# Shaping a minibinder for a ribonuclease P protein

The target is the protein component of ribonuclease P from Terrimonas ferruginea. Its site spans a sheet with an accessible edge strand, neighboring helices and loops, and both nonpolar and basic side chains.

Target sequence: MRHTLNKTQRLKSRKLIGRLFDKGRSFSFPPFRAYYLLDEDQAHGGENLLFGTGASSRHFKRAVDRNRIKRLIREAYRLQCGELRLQMKTVPLKLTVFVLYTGRDLPVYAEIAARMDLLLKKLSGVVEQQSGSAS

Starting binder, 63 residues: ESERRFTFRIPEPDEAAILLIIALAKLNSGNPEEAIESIEEAAELIESEAKDGDYIDVEIIIN

A model of the two together, with the target as the first chain:
């Protein structure tokens, strides 16, 4: 495209974001804020559980600190996500999760791991309720 | 190969988190180029409206 986005295209993008905002959900879960989208699985080859994480430059100006935060959260997720991944294989749903670190201080791994365990259990409950399964 | 990671930056208002969810959902549906384009379009729009913004360093994990 030779042209940048004009104002009409920008307004259409904002409307799309607004519609998708209705489907996405978020909640505070210190030291995280969790965002997730649970939708029908179209069975088109992708993983049906996706994870992302992030750290804000506002609170952590040094890239090394933001990279450490993301690394700790990634490791906790990788070690603990097994049950949720197995659960997701039994339902016709896709779950997309994004975990933003909102703590004021650099975290220690033990704190991250403990909160990740509880977060993943909460998400498992959300999936269970949406699938209509009695647990 | 069993794990792929994508890193990028997006503007930091609350809408940035929604854009991340949209992009992640598009990656989860098997549309990675479309997801990246969506993030870039929305980030460009947000940045043009917000003159001074912090950003979020993002990492997405694909298995």
């Amino acid at each position: 495209m030779r042209h940048t986005l004009n104002k009409t295209q920008r307004l259409k993008s904002r409307k799309l974001i607004g519609r998708l905002f209705d489907k996405g959900r978020s909640f505070s879960f210190p030291p995280f804020r969790a965002y997730y989208l649970l939708d029908e699985d179209q069975a088109h080859g992708g993983e049906n559980l996706l994870f992302g994480t992030g750290a804000s430059s506002r609170h952590f100006k040094r890239a090394v600190d933001r990279n450490r935060i993301k690394r700790l959260i990634r490791e906790a997720y990788r070690l603990q996500c097994g049950e949720l991944r197995l659960q997701m294989k039994t339902v016709p749903l896709k779950l997309t999760v994004f975990v933003l670190y909102t703590g004021r201080d650099l975290p220690v791994y033990a704190e991250i791991a403990a909160r990740m365990d509880l977060l993943l259990k909460k998400l498992s409950g959300v999936v269970e309720q949406q699938s209509g399964s009695a647990s | 190969e069993s794990e792929r990671r994508f890193t990028f930056r997006i503007p930091e208002p609350d809408e940035a988190a929604i854009l991340l969810i949209i992009a992640l959902a598009k990656l989860n549906s098997g549309n990675p180029e479309e997801a990246i384009e969506s993030i870039e379009e929305a980030a460009e729009l947000i940045e043009s409206e917000a003159k001074d913004g912090d950003y979020i360093d993002v990492e997405i994990i694909i298995n």

All structures and changes in binding here come from computation, not experiment. Each round mutates the template, the best design so far, and positions always refer to the binder.

## The helices and the target's sheet

Round 1. Is the predicted effect on affinity of I to L at both positions 22 and 46 positive, negative or null? These isoleucines, in the first and second helices respectively, have no steady target contact.

Result: Positive, and both mutations enter the template. Binder L22 settles against target Y35, Y36, L37, T96 and F98, while position 46 stays out of contact. Leucine's shape probably fits the sheet better, though neither mutation is tested alone.

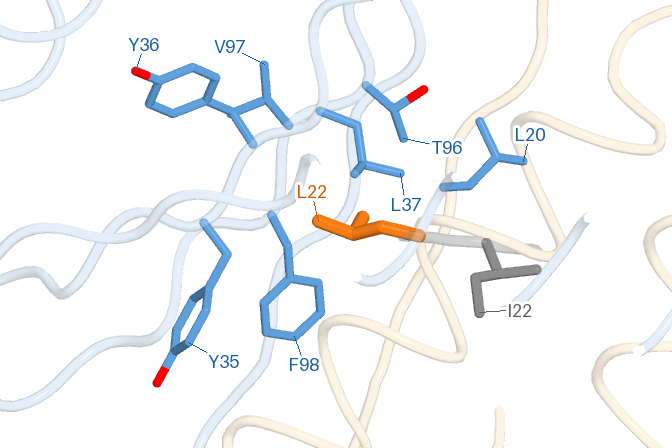
I (gray) to L (orange) at position 22, with target residues including Y35, L37 and F98 in blue. Only one of the repeated predictions is pictured each time, with dashes for its possible hydrogen bonds; only those that persist from model to model count as bonds in the text.

Round 2. What verdict describes the predicted binding consequence of L to W at position 20 with E to Q at position 37? The leucine grazes target I17 and F21; the glutamate rests against target R2.

Result: None, so the template stays. Tryptophan leans on target I17 and the R2 contact disappears, suggesting that extra bulk here offers little.

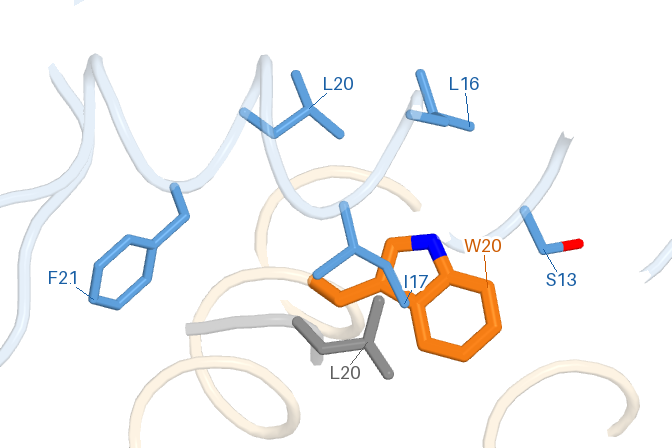
L to W at position 20, near target I17 and F21.

Round 3. Would L to I at position 22, I to F at position 61 and N to W at position 63 compromise the binder's hold? The leucine lies on the target's sheet, the isoleucine pairs with target F51 and touches R74, and the terminal asparagine brushes target E47 and R85.

Result: Yes, the predicted hold weakens. The new rings reach target Y77, C81 and R85, but position 22 loses target Y36 and L37. Reversing that round 1 mutation may outweigh the added contacts.

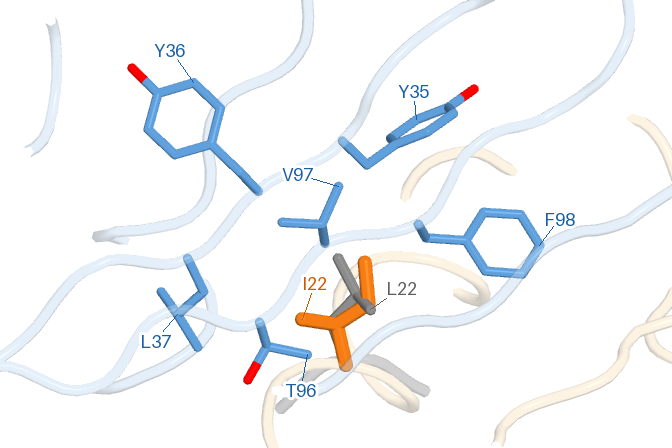
L to I at position 22, beside target Y35, Y36, L37 and F98.

Round 4. Do E to K at position 15 and A to N at position 25 improve or worsen modelled binding? In the first helix, the glutamate hydrogen-bonds to target S26, forms a salt bridge with R33 and touches Y35; the alanine skims target L50 and T96.

Result: Neither; the pair looks neutral and is not kept. The pose shifts, the lysine finds no steady partner, and the asparagine just reaches target K94. The glutamate's polar contacts seem dispensable.

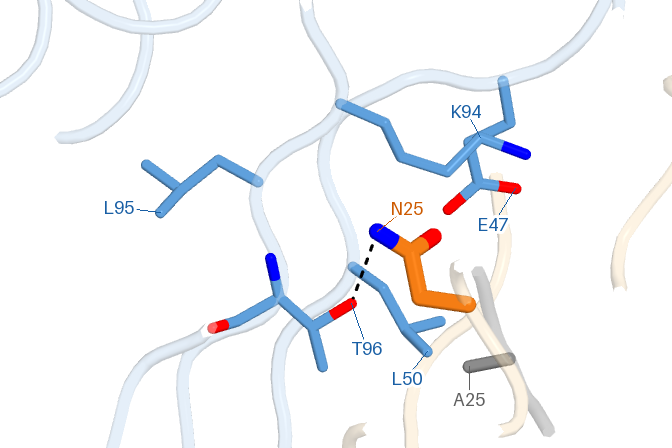
A to N at position 25 near target L50, K94 and T96, with the old binder laid onto the new pose.

## The pairing strand and the first helix

Round 5. What binding is expected from E to N at position 37 with I to Y at position 60? The glutamate touches target R2; the isoleucine, in the strand that pairs with the target, lightly meets target F51, G52 and F98.

Result: Likely impaired relative to the template. Tyrosine presses on those last residues, but the first helix loses contacts with target L16, L20 and L37, perhaps displaced by the ring. The R2 contact also goes, a loss tolerated in round 2.

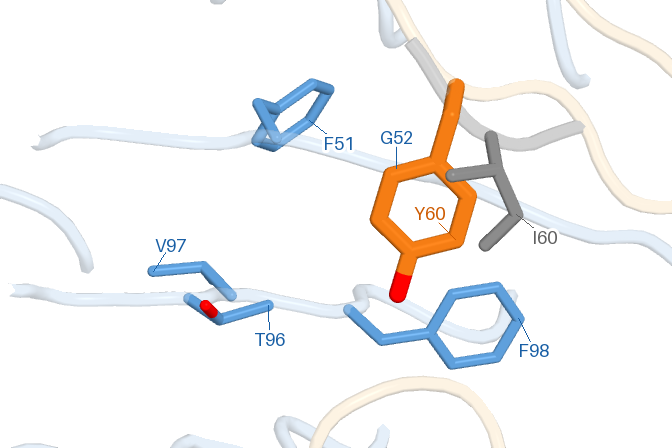
I to Y at position 60, near target F51, G52 and F98.

Round 6. Is the computed effect on affinity of E to Y at position 1 and E to G at position 59 positive, negative or null? The first glutamate has no steady partner; the second pairs with target T53 and forms a salt bridge with R74.

Result: Negative. Tyrosine reaches target R85, while glycine keeps only the backbone pairing. The lost salt bridge and a more flexible strand are plausible causes.

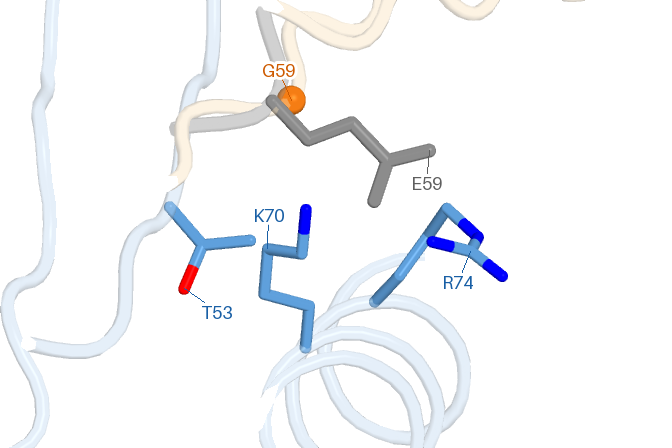
E to G at position 59, with target T53, K70 and R74.

Round 7. In brief, what is the predicted binding consequence of L to Y at position 19 with L to E at position 22? The former leucine touches target F21, G24 and Y35; the latter covers the sheet around target Y35 and F98.

Result: A steep decline. No reliable pose emerges, so new contacts are unknown. Burying a charge against a largely nonpolar patch is a likely cost, though the tyrosine may contribute.

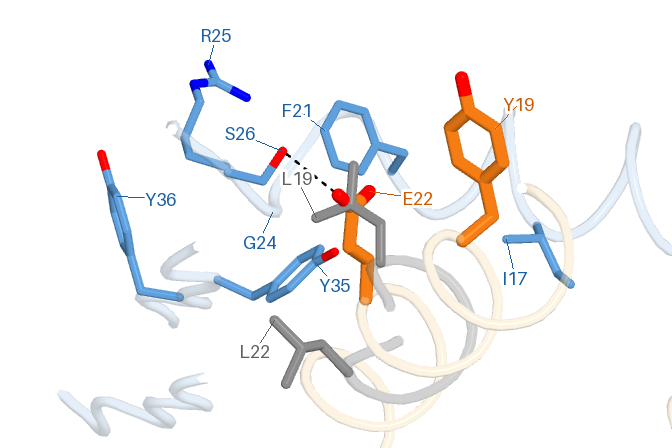
L to E at position 22 and L to Y at position 19, near target F21, G24 and Y35.

Round 8. Would D to H at position 54 and I to K at position 56 loosen the binder's hold? The loop aspartate touches target R58 and forms a salt bridge with K61; the strand isoleucine sits against target G54 and L100.

Result: Yes, severely, according to the prediction. The binder cannot be placed with confidence. Removing an acid and putting lysine at a nonpolar contact probably suits this basic region poorly.

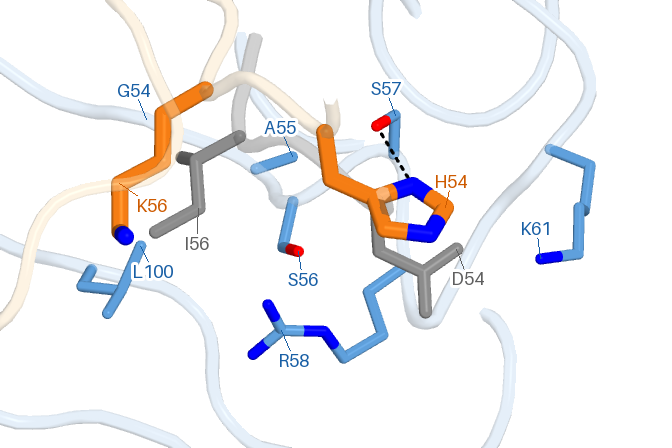
I to K at position 56 and D to H at position 54, near target G54, R58, K61 and L100.

Round 9. Do A to S at position 25 and Y to L at position 55 improve or worsen predicted binding? The alanine grazes target L50 and T96; the strand tyrosine lies against target S57 and R66 and hydrogen-bonds to both.

Result: They worsen it greatly, leaving no trustworthy pose. Since position 25 tolerates asparagine in round 4, losing the tyrosine's ring and hydroxyl is the likelier cause.

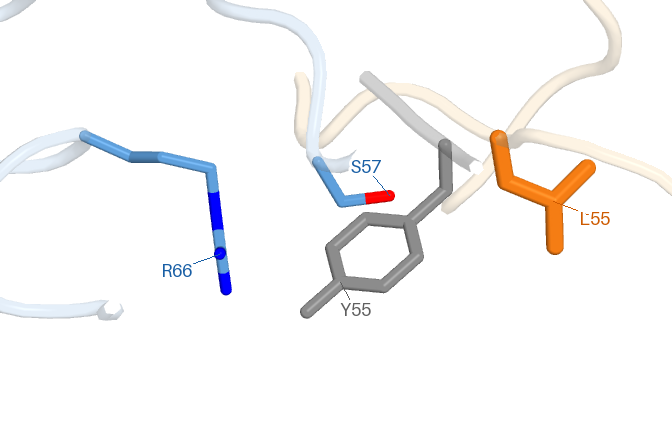
Y to L at position 55, with target S57 and R66.

Round 10. What binding is expected from A to S at position 23, K to Q at position 26 and E to D at position 59? The helical alanine and lysine touch target L20, the lysine also meets target K94, and the glutamate bridges to target R74.

Result: Likely much improved, and all three join the template. Serine hydrogen-bonds to the backbone of target F21, glutamine to the backbone and side chain of target T96, and aspartate forms salt bridges with target K70 and R74. Better polar matching, and less repulsion near target K94, may share the credit.

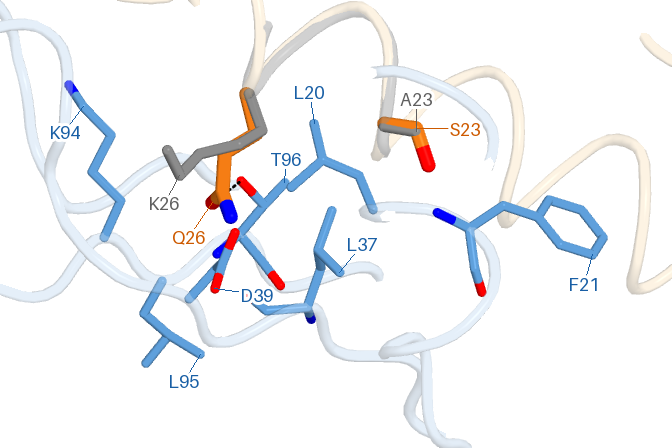
K to Q at position 26 and A to S at position 23, near target L20, F21, K94 and T96.

Round 11. Is the modelled effect on affinity of L to R at position 20, L to H at position 22 and D to T at position 59 positive, negative or null? The old residues respectively brush target I17 and F21, cover target Y35, T96 and F98, and bridge to target K70 and R74.

Result: Strongly negative. Arginine finds no steady partner, histidine trades target Y35 for V97, and threonine replaces the salt bridges with a hydrogen bond to K70. Nonpolar fit and charge pairing probably both suffer.

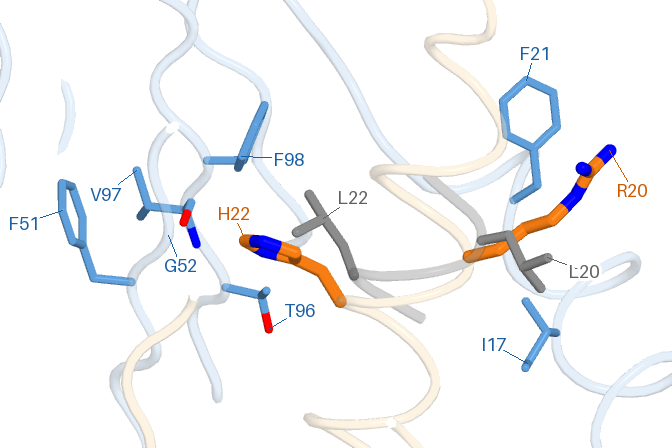
L to H at position 22 and L to R at position 20, near target I17, F21, T96 and F98.

## The rim and the strand beside it

Round 12. What verdict captures the predicted binding consequence of E to D at position 12, E to L at position 15 and E to R at position 37? The first, in a loop, hydrogen-bonds to target S56, the second contacts target S26 and Y35, and the third skims target H3.

Result: None, and the template stands. Aspartate keeps the S56 bond, leucine retains only Y35, and arginine has no steady contact. Positions 15 and 37 appear permissive.

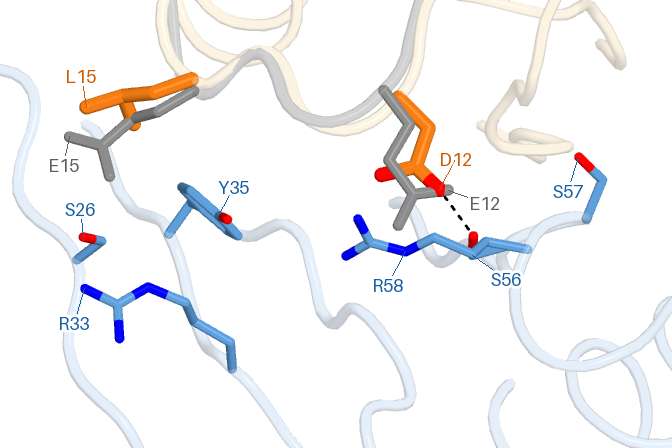
E to L at position 15 and E to D at position 12, near target S26, Y35 and S56.

Round 13. Would L to K at position 19 and V to M at position 58 compromise the hold? The leucine meets target F21, G24 and Y35; the strand valine meets target F98.

Result: Unlikely; the predicted hold tightens, and both enter the template. Lysine keeps F21 and G24, methionine keeps F98, and binder L20 now rests on target F21. Methionine may fill space better, but the contacts do not clearly explain the gain.

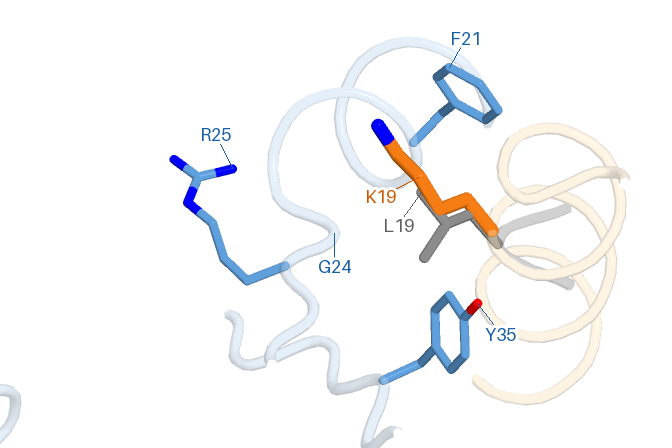
L to K at position 19, near target F21, G24 and Y35.

Round 14. Do E to G at position 3, L to F at position 24 and I to M at position 61 improve or worsen computed binding? The loop glutamate bridges to target R78, the helical leucine touches target I17, and the isoleucine pairs with the backbone of target F51.

Result: They worsen it. The I17 and F51 contacts persist, but the salt bridge goes, as does binder Q26's bond to the backbone of target T96. These losses may outweigh contacts gained elsewhere.

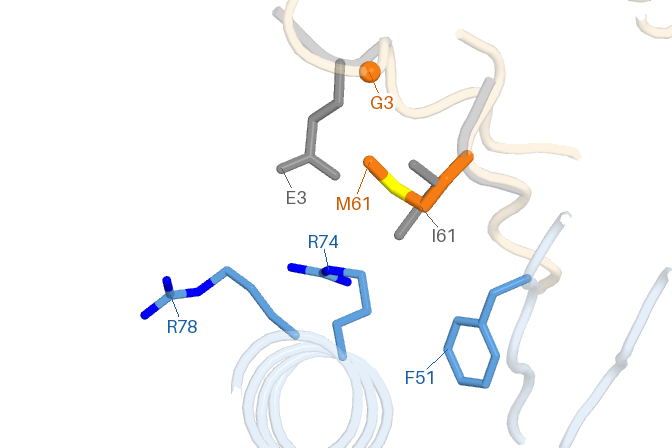
I to M at position 61 and E to G at position 3, with target F51, R74 and R78.

Round 15. What binding is expected from E to D at position 41 with D to N at position 54? The second-helix glutamate has no steady contact; the aspartate hydrogen-bonds to target S57 and touches R58.

Result: Likely comparable to the template, which is retained. Position 41 stays free and asparagine preserves the loop's contacts, suggesting that position 54 needs no charge.

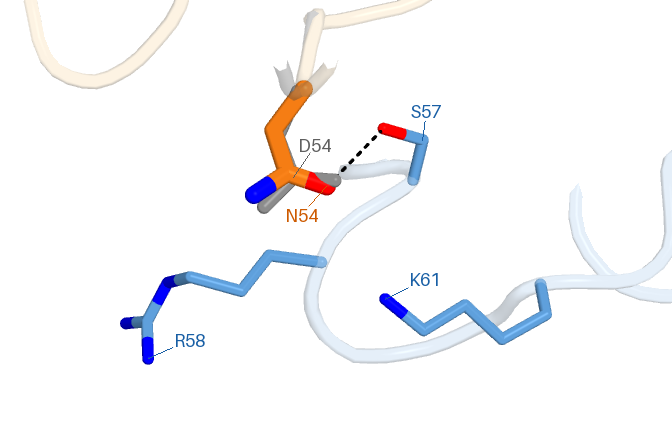
D to N at position 54, with target S57, R58 and K61.

Round 16. Is the predicted effect on affinity of I to E at position 56 and D to N at position 57 positive, negative or null? The isoleucine touches target G54 and L100; the aspartate pairs with target A55, touches K70 and forms a salt bridge with R66.

Result: Strongly negative, with no dependable pose. As in round 8, a charge at position 56 probably spoils a nonpolar contact, and neutralizing position 57 may add to the cost.

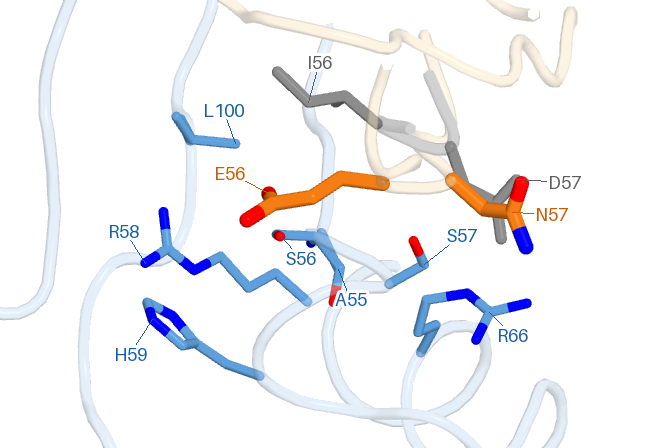
D to N at position 57 and I to E at position 56 near target A55, R66 and L100, with the variant laid onto the template's pose.

## The whole interface

The best design comes from round 13, retains the mutations of rounds 1 and 10, and is predicted to bind far better than the start.

Final binder: ESERRFTFRIPEPDEAAIKLILSLAQLNSGNPEEAIESIEEAAELLESEAKDGDYIDMDIIIN

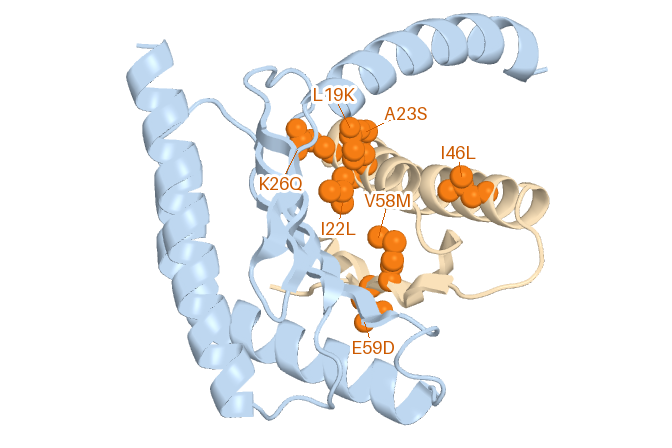
The final complex, with the target pale blue, the binder pale orange and side chains that differ from the start as orange spheres.

What does this target want? The predictions favor a strand whose positions 55, 57, 59 and 61 pair with the backbone of target S57, A55, T53 and F51. Along it, they favor tyrosine at 55, nonpolar side chains at 56 and 58, and aspartates at 57 and 59 facing target R66, K70 and R74.

In the first helix, they favor leucine at 22 against target Y35 and F98, with neutral hydrogen-bonding residues at 23 and 26. Lysine at 19 does well alongside methionine at 58, and positions 15 and 37 allow variety.

They disfavor charge at 22 or 56, removing the acid at 59 and, less certainly, aromatic rings at 60 or 61. Because every round combines mutations, each single-position preference remains an inference.